# Recognizing a DUF1292 domain with a minibinder

A tryptophan set in a strongly acidic helix is the landmark of this site on a DUF1292 domain-containing protein from Paenibacillus. Beside it lie strands and loops bearing aromatic and aliphatic side chains. The binder is a 94-residue miniprotein. Every structure and binding outcome described here is computed rather than measured.

Target sequence: MSEVKRIAILKPVFGTEVDLIGDQGETEPYRIAAEFQLGDRAYAGLQSQSMRKDDEIAFFRILIDGEQEPELESIEDDEEWEAVAEAYDDLLFEGDERP

Starting binder: SEKFREYQLRELRLMYKSEKEVEEFLKKLEILRKKNGIKGSGPVVFKELVKKYGGLSPEEFAERLVKEYLEYRERRRKVQEFFRKDRDFYLKIR

Predicted starting complex, target first:
């Protein structure tokens, strides 16, 4: 059973948004919609403004290397991605469900 | 999650007023989840469908939930594929 925990790794360093760099060198701001730990790995959910409008989100691993700024890595394993997506949905549900 | 399971049971009991119908839903849901290889509980989809519930039988509701969940998962997967194919360029933080 995987445990999901909210964390703060990107936000203390970058604030509420990060700029991602596209193929042509263009930058696009992505809001840090969530940061969470699932098992022994850290993950982020990122949304551009258009993705927020369409209720879309992308998930990434957060790479933590001691003294260096955190980095992002793609999640290429489908089982890992699905577990991460479900963990995020659990966090959304718990944030909404108050008596 | 445990909170979701408690919420789901509460909502089903309000919806059907019968433990037999709640059991019918849960049994059908488990069959459909297994048949479709679904590992997640789908709390977001369930919560949205409860808001839109229009008198579906337990079996119809379970079928609708699984259909909506699979569509939801597929939409999210398609968004994610964009970032997998272009990861070296889209993963660099400024």
């Amino acid at each position: 059973m995987s445990e999901v925990k909210r964390i703060a790794i990107l936000k203390p360093v970058f604030g509420t948004e990060v700029d991602l760099i596209g193929d042509q060198g263009e930058t696009e701001p992505y809001r840090i919609a969530a940061e969470f730990q699932l098992g022994d790995r850290a993950y982020a959910g990122l949304q551009s403004q258009s993705m927020r409008k369409d209720d879309e989100i992308a998930f990434f691993r957060i790479l933590i290397d001691g003294e260096q700024e955190p980095e992002l890595e793609s999640i290429e394993d489908d089982e890992e991605w699905e577990a991460v997506a479900e963990a995020y949905d659990d966090l959304l549900f718990e944030g909404d469900e108050r008596p | 999650s445990e909170k979701f399971r408690e919420y789901q049971l509460r909502e089903l009991r309000l919806m059907y007023k019968s433990e037999k119908e709640v059991e019918e839903f849960l049994k059908k849901l488990e069959i459909l989840r297994k048949k479709n290889g679904i590992k997640g509980s789908g709390p977001v989809v369930f919560k949205e469908l409860v808001k839109k519930y229009g008198g579906l039988s337990p079996e119809e509701f379970a079928e609708r939930l699984v259909k909506e969940y699979l569509e939801y998962r597929e939409r999210r997967r398609k968004v994610q594929e964009f970032f997998r194919k272009d990861r070296d360029f889209y993963l660099k933080i400024r």

The binder's fourth helix lays R73, R76, R77 and Q80 against that tryptophan, target W81. Its first and third helices meet target F93, and its C-terminal tail runs past target I21 toward target F14. Each design adds mutations to the running best, initially the starting binder. Residues belong to the binder unless identified as the target's.

## Design 1: P43L/V79I/F89M

With P43L/V79I/F89M, the predicted affinity of the binder for the target falls. In the third helix, L43 keeps proline's contact with target F93 but loses target D89. In the tail, residue 89 shifts from target D23 to target L20, while I79, in the fourth helix, meets target E56 as valine does. These small changes identify no single cause.

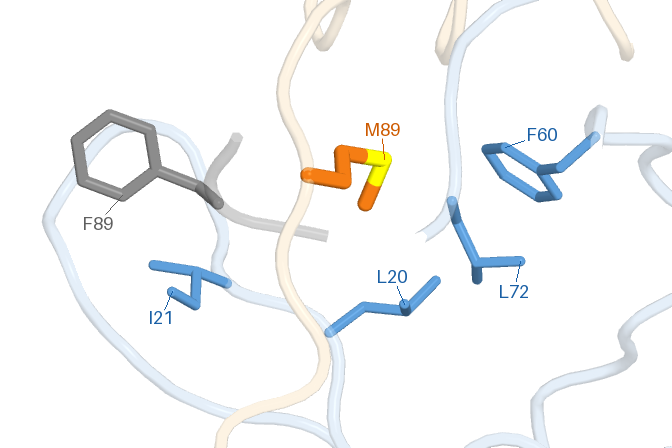
F89M near target L20, I21, F60 and L72, with the old binder laid onto the new pose, the old side chain gray, the new one orange and target residues blue. Only one of the repeated predictions is pictured each time, with dashes for its possible hydrogen bonds; some don't hold up in repeat predictions, and the text doesn't count them.

## Design 2: Y7W/S41N/P43T

The binder carrying Y7W/S41N/P43T is predicted to outperform the running best. Loop residue S41 only grazes the target, whereas N41 hydrogen-bonds to target D90, and the backbones of N41 and G42 bond to target E86. T43 trades packing on target D89 for a hydrogen bond to target D90, and W7 rests on target F93 as tyrosine does. Supplying donors to these carboxylates plausibly explains the gain, although no mutation is tested alone. All three are carried forward.

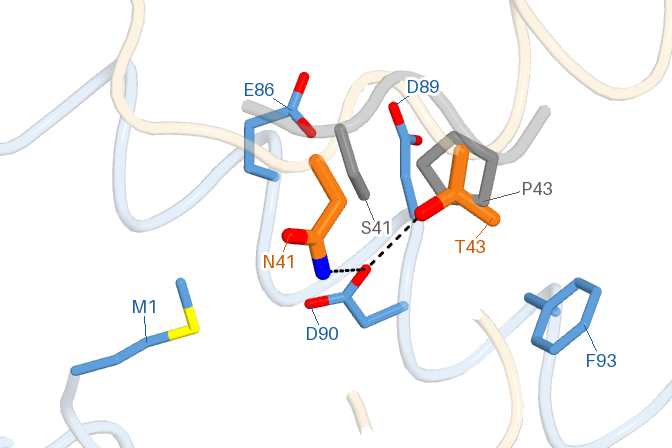
P43T and S41N near target E86, D89, D90 and F93.

## Design 3: S1I/F83L/D88E

Variant S1I/F83L/D88E has far lower computed affinity than the running best, and no reliable bound structure emerges. Before mutation, S1 and D88 are peripheral, while F83, in the fourth helix, nestles among target Y30, M51, A58 and F60. Leucine may be too small for that hydrophobic pocket, but there are no new contacts to confirm this.

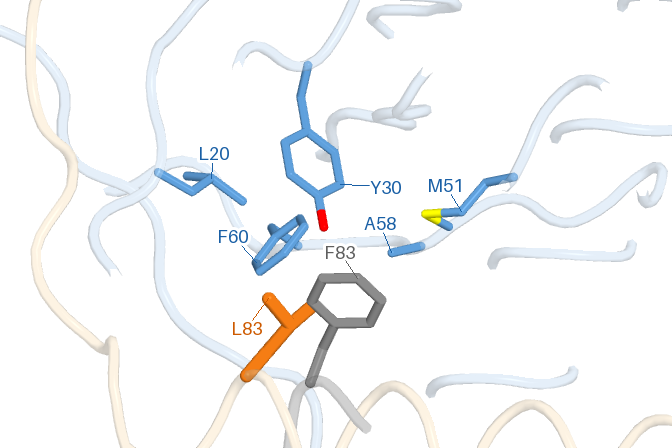
F83L near target L20, Y30, M51, A58 and F60.

## Design 4: R73K/Q80N/Y90F

One would expect R73K/Q80N/Y90F to bind more weakly than the running best. K73 keeps the salt bridge to target E82 but stops packing against target W81 and E82. N80, a methylene shorter than glutamine, still forms hydrogen bonds but no longer packs against target A58 and F59. F90 preserves the tail's backbone bond to target I21. Lost packing along the fourth helix is the likeliest cost.

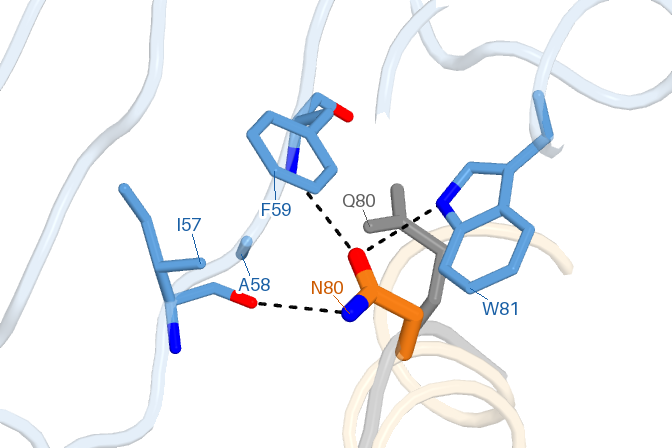
Q80N near target I57, A58, F59 and W81.

## Design 5: K3Y/K47Y/V79D

With K3Y/K47Y/V79D, predicted affinity falls sharply, and the binder cannot be placed with confidence. K3 has little contact to lose, but K47 forms a salt bridge with target D96 that tyrosine cannot replace. V79D would also put a carboxylate beside target E56. Lost attraction and added repulsion may both contribute.

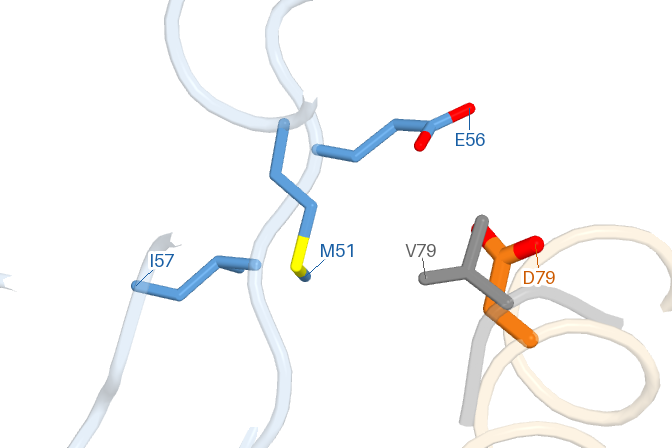
V79D, laid onto the earlier design's pose, near target M51, E56 and I57.

## Design 6: F4W/N41K/G42K

The binder carrying F4W/N41K/G42K is predicted to underperform the running best by a wide margin. K41 gains a salt bridge to target D90, but the loop's backbone bonds to target E86 vanish, as does the bond from T43 to target D90. W4 still rests on target F93. Complementary charge seems a poor substitute for a well-fitted loop, whose shape may depend on glycine's flexibility.

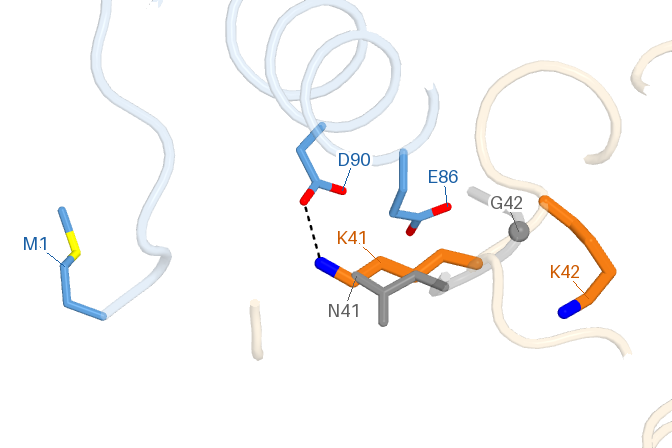
N41K and G42K near target M1, E86 and D90.

## Design 7: F83L/K85Q/L91K

Variant F83L/K85Q/L91K has lower modelled affinity than the running best. L83 retains target M51 but loses target Y30, A58 and F60. In the tail, K91 abandons leucine's hydrophobic contacts with target F14, V18 and L72. Residue 85 has no stable partner in either form. Both designs containing F83L lose, consistent with a pocket that prefers an aromatic ring, though neither isolates it.

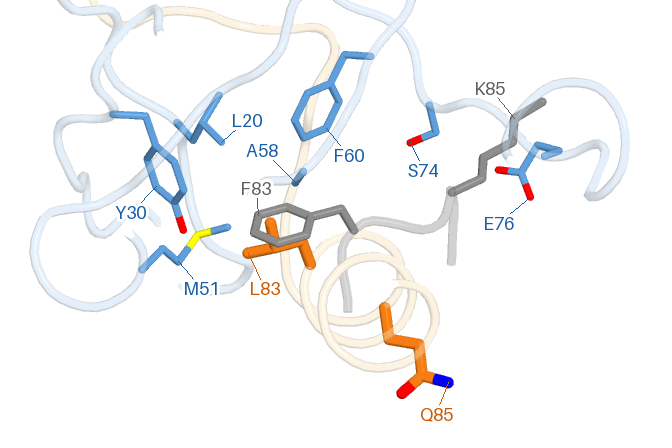
F83L and K85Q near target Y30, M51, A58, F60, S74 and E76.

## Design 8: R76P/Y90S/K92R

R76P/Y90S/K92R is expected to bind less tightly than the running best. P76 still touches target W81 but loses the salt bridge to target D89, and R73 loses its own to target E82, perhaps because proline distorts the helix. In the tail, S90 keeps the backbone bond to target I21, while R92 loses the one to target D19.

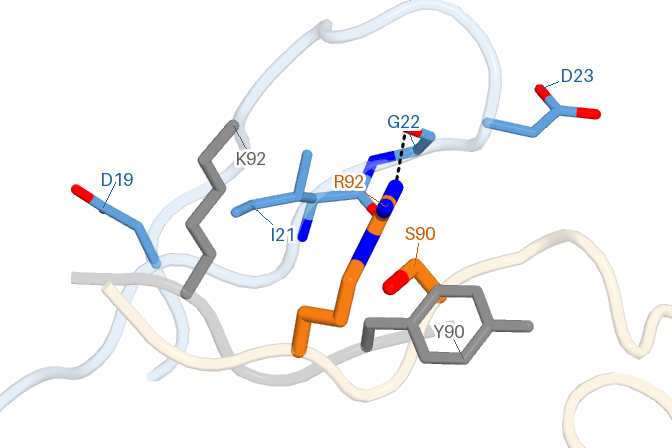
Y90S and K92R near target D19, I21, G22 and D23.

## Design 9: R73H/V79I/F89V

With R73H/V79I/F89V, computed affinity falls. H73 offers target E82 a hydrogen bond in place of a salt bridge, and nearby Y69 loses its bonds to target E82 and E86. V89 only brushes target I21, where phenylalanine spans target L20, I21 and G22. I79 stays against target E56. Weaker charge pairing and reduced tail packing are both plausible causes.

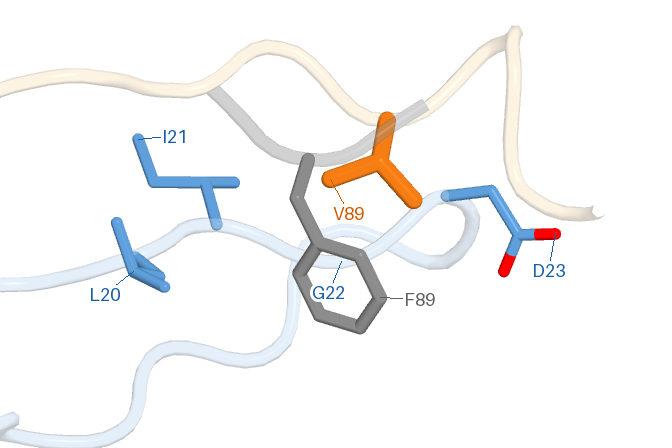
F89V near target L20, I21, G22 and D23.

## Design 10: F4S/D88E/I93T

The binder carrying F4S/D88E/I93T falls short of the running best in predicted binding. S4 still meets target F93, and E88 remains peripheral, but T93 loses most of isoleucine's contact with target F14. Small polar side chains probably suit these aromatic partners poorly, and a new salt bridge from R94 to target E17 does not make up the difference.

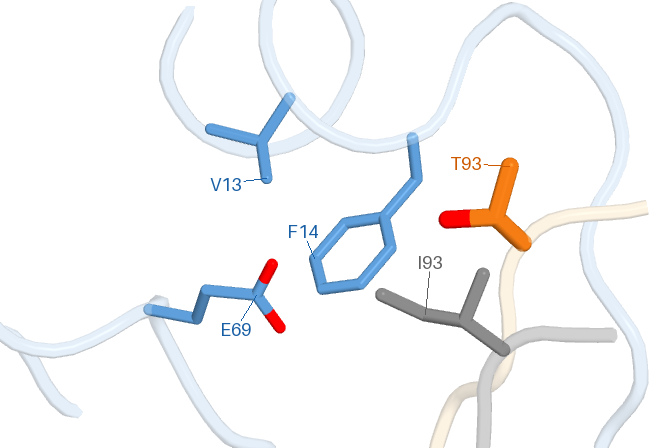
I93T near target V13, F14 and E69.

## Design 11: K3L/V79A/I93M

For K3L/V79A/I93M, predicted affinity is much lower than for the running best. A79 scarcely reaches target E56, L3 loses lysine's marginal contact, and M93 still lies against target F14. Elsewhere, F4 leaves target F93 and R73 leaves target W81. The binder may sit differently overall, since the local changes hardly explain so large a drop.

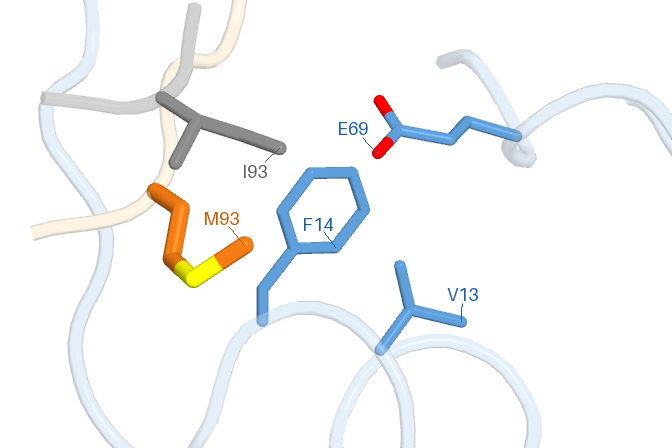
I93M near target V13, F14 and E69.

## Design 12: Y69W/Q80T/K85E

One would expect Y69W/Q80T/K85E to bind far more weakly than the running best. Y69 hydrogen-bonds to target E82 and E86, whereas W69 finds no lasting contact. T80 keeps its hold on target W81 but loses the bond to the backbone of target F59 and the packing around it, suggesting that glutamine's reach matters. E85 has no steady partner, though it adds negative charge near an acidic target.

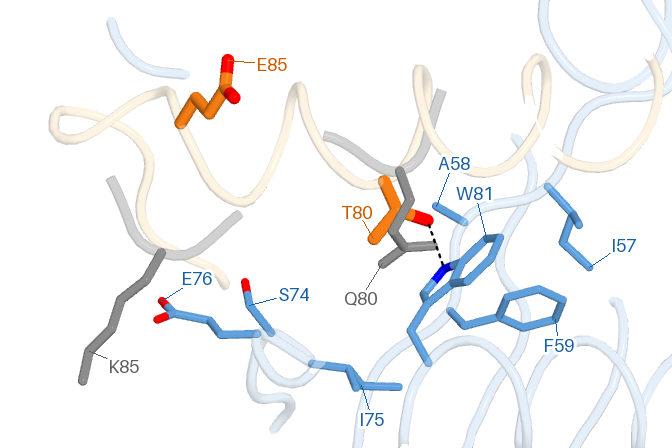
Q80T and K85E near target A58, F59, I75, E76 and W81.

## Design 13: R77L/K85L/I93W

With R77L/K85L/I93W, predicted affinity rises. Where isoleucine meets only target F14, W93 spreads across target L10, F14, V18 and P70. L77 gives up the salt bridge to target D78 but packs against target D78 and W81, and L85 makes no steady contact. Fuller coverage of a hydrophobic patch by the indole is an appealing explanation, but credit belongs to the set. All three mutations are carried forward.

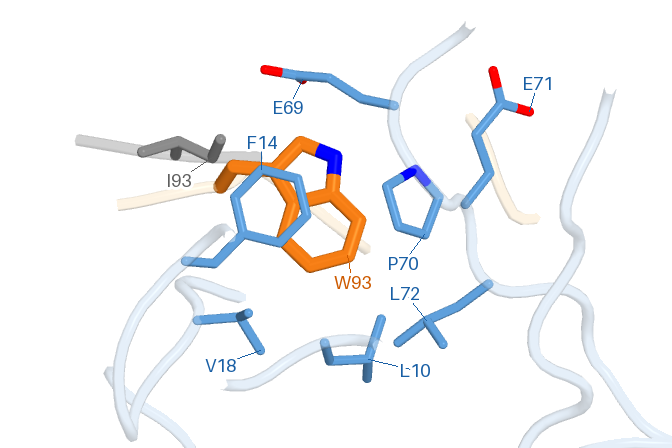
I93W near target L10, F14, V18, P70 and L72.

## Design 14: N41G/L77R/V79I

The binder carrying N41G/L77R/V79I is predicted to fall far behind the running best. G41 keeps the backbone bond to target E86 but has no side chain to offer target D90. The restored R77 touches target W81 without regaining its salt bridge, and I79 again meets target E56. The missing asparagine bond and a more flexible loop may contribute.

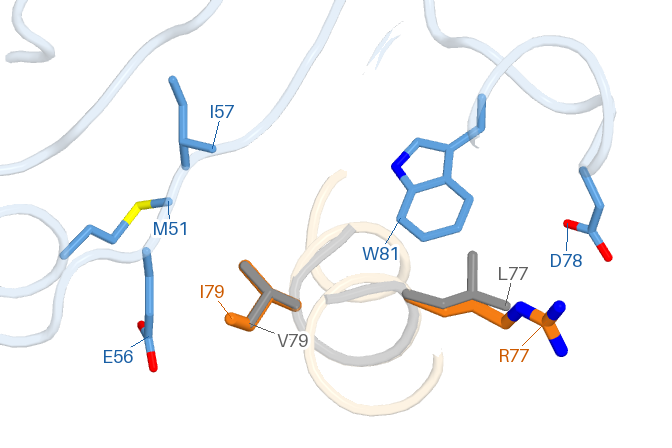
L77R and V79I near target M51, E56, D78 and W81.

## Design 15: K3Y/F4I/R73H

Variant K3Y/F4I/R73H has far lower computed affinity than the running best. In the first helix, neither Y3 nor I4 holds the target, so the packing of F4 on target F93 is gone. H73 stays against target W81 and E82 but loses the salt bridge, as expected of a mostly neutral side chain. Separate parts of the interface appear to weaken together.

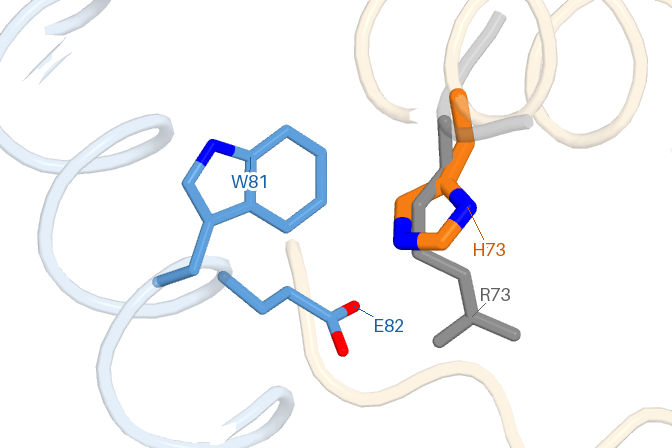
R73H near target W81 and E82.

## Design 16: Y90L/L91W/R94K

One would expect Y90L/L91W/R94K to bind about as tightly as the running best. L90 loses the backbone bond to target I21, W91 keeps target L20 but leaves target L72, and K94 loses the salt bridges to target E17 and D19. New contacts, from W93 to target L72 and from the L85 backbone to target E76, may compensate. The mutations are not carried forward.

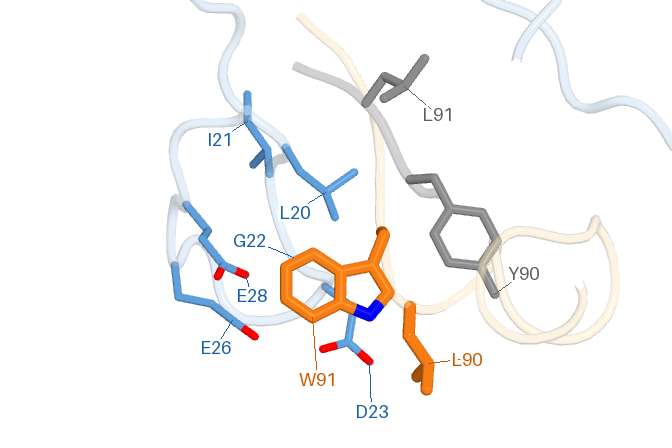
L91W and Y90L near target L20, I21, G22 and D23, with the old binder laid onto the new pose.

## What the target wants from a binder

Design 13 is the best overall in predicted binding, differing from the start by Y7W/S41N/P43T/R77L/K85L/I93W.

Final binder: SEKFREWQLRELRLMYKSEKEVEEFLKKLEILRKKNGIKGNGTVVFKELVKKYGGLSPEEFAERLVKEYLEYRERRLKVQEFFRLDRDFYLKWR

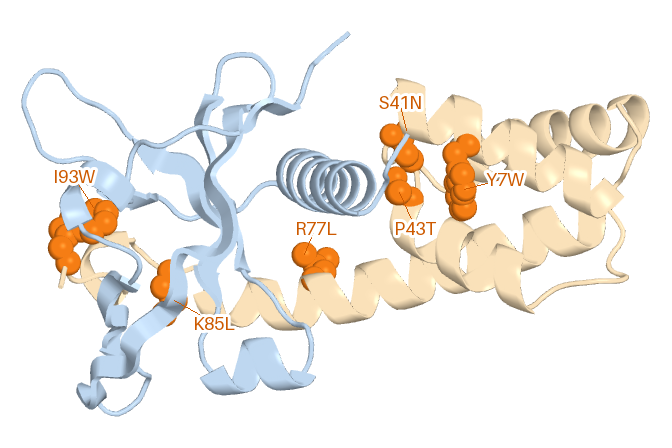
The whole final complex, with the target pale blue, the binder pale orange and side chains that differ from the start as orange spheres.

Because the mutations come in groups, the preference at each position is an inference. Along the target's acidic helix, the predictions favor well-placed hydrogen-bond donors and cations: N41 for target D90, the backbone of N41 and G42 for target E86, Y69 and R73 for target E82, R76 for target D89, and K47 for target D96. Around target W81 they favor side chains that pack against the ring, namely those arginines, L77 and Q80, which also reaches the backbone of target F59.

On the hydrophobic patches, the predictions favor aromatic rings: F4 and W7 on target F93, F83 in the pocket lined by target Y30, M51 and F60, and W93 beside target F14. Residue 91 appears best kept hydrophobic, although the tail tolerates some exchange of contacts.

The predictions disfavor shrinking these anchors or making them polar, shortening R73 or Q80, placing proline in the fourth helix, and putting lysines at positions 41 and 42. Every design that replaces V79 also loses, so valine remains the safer choice beside target E56.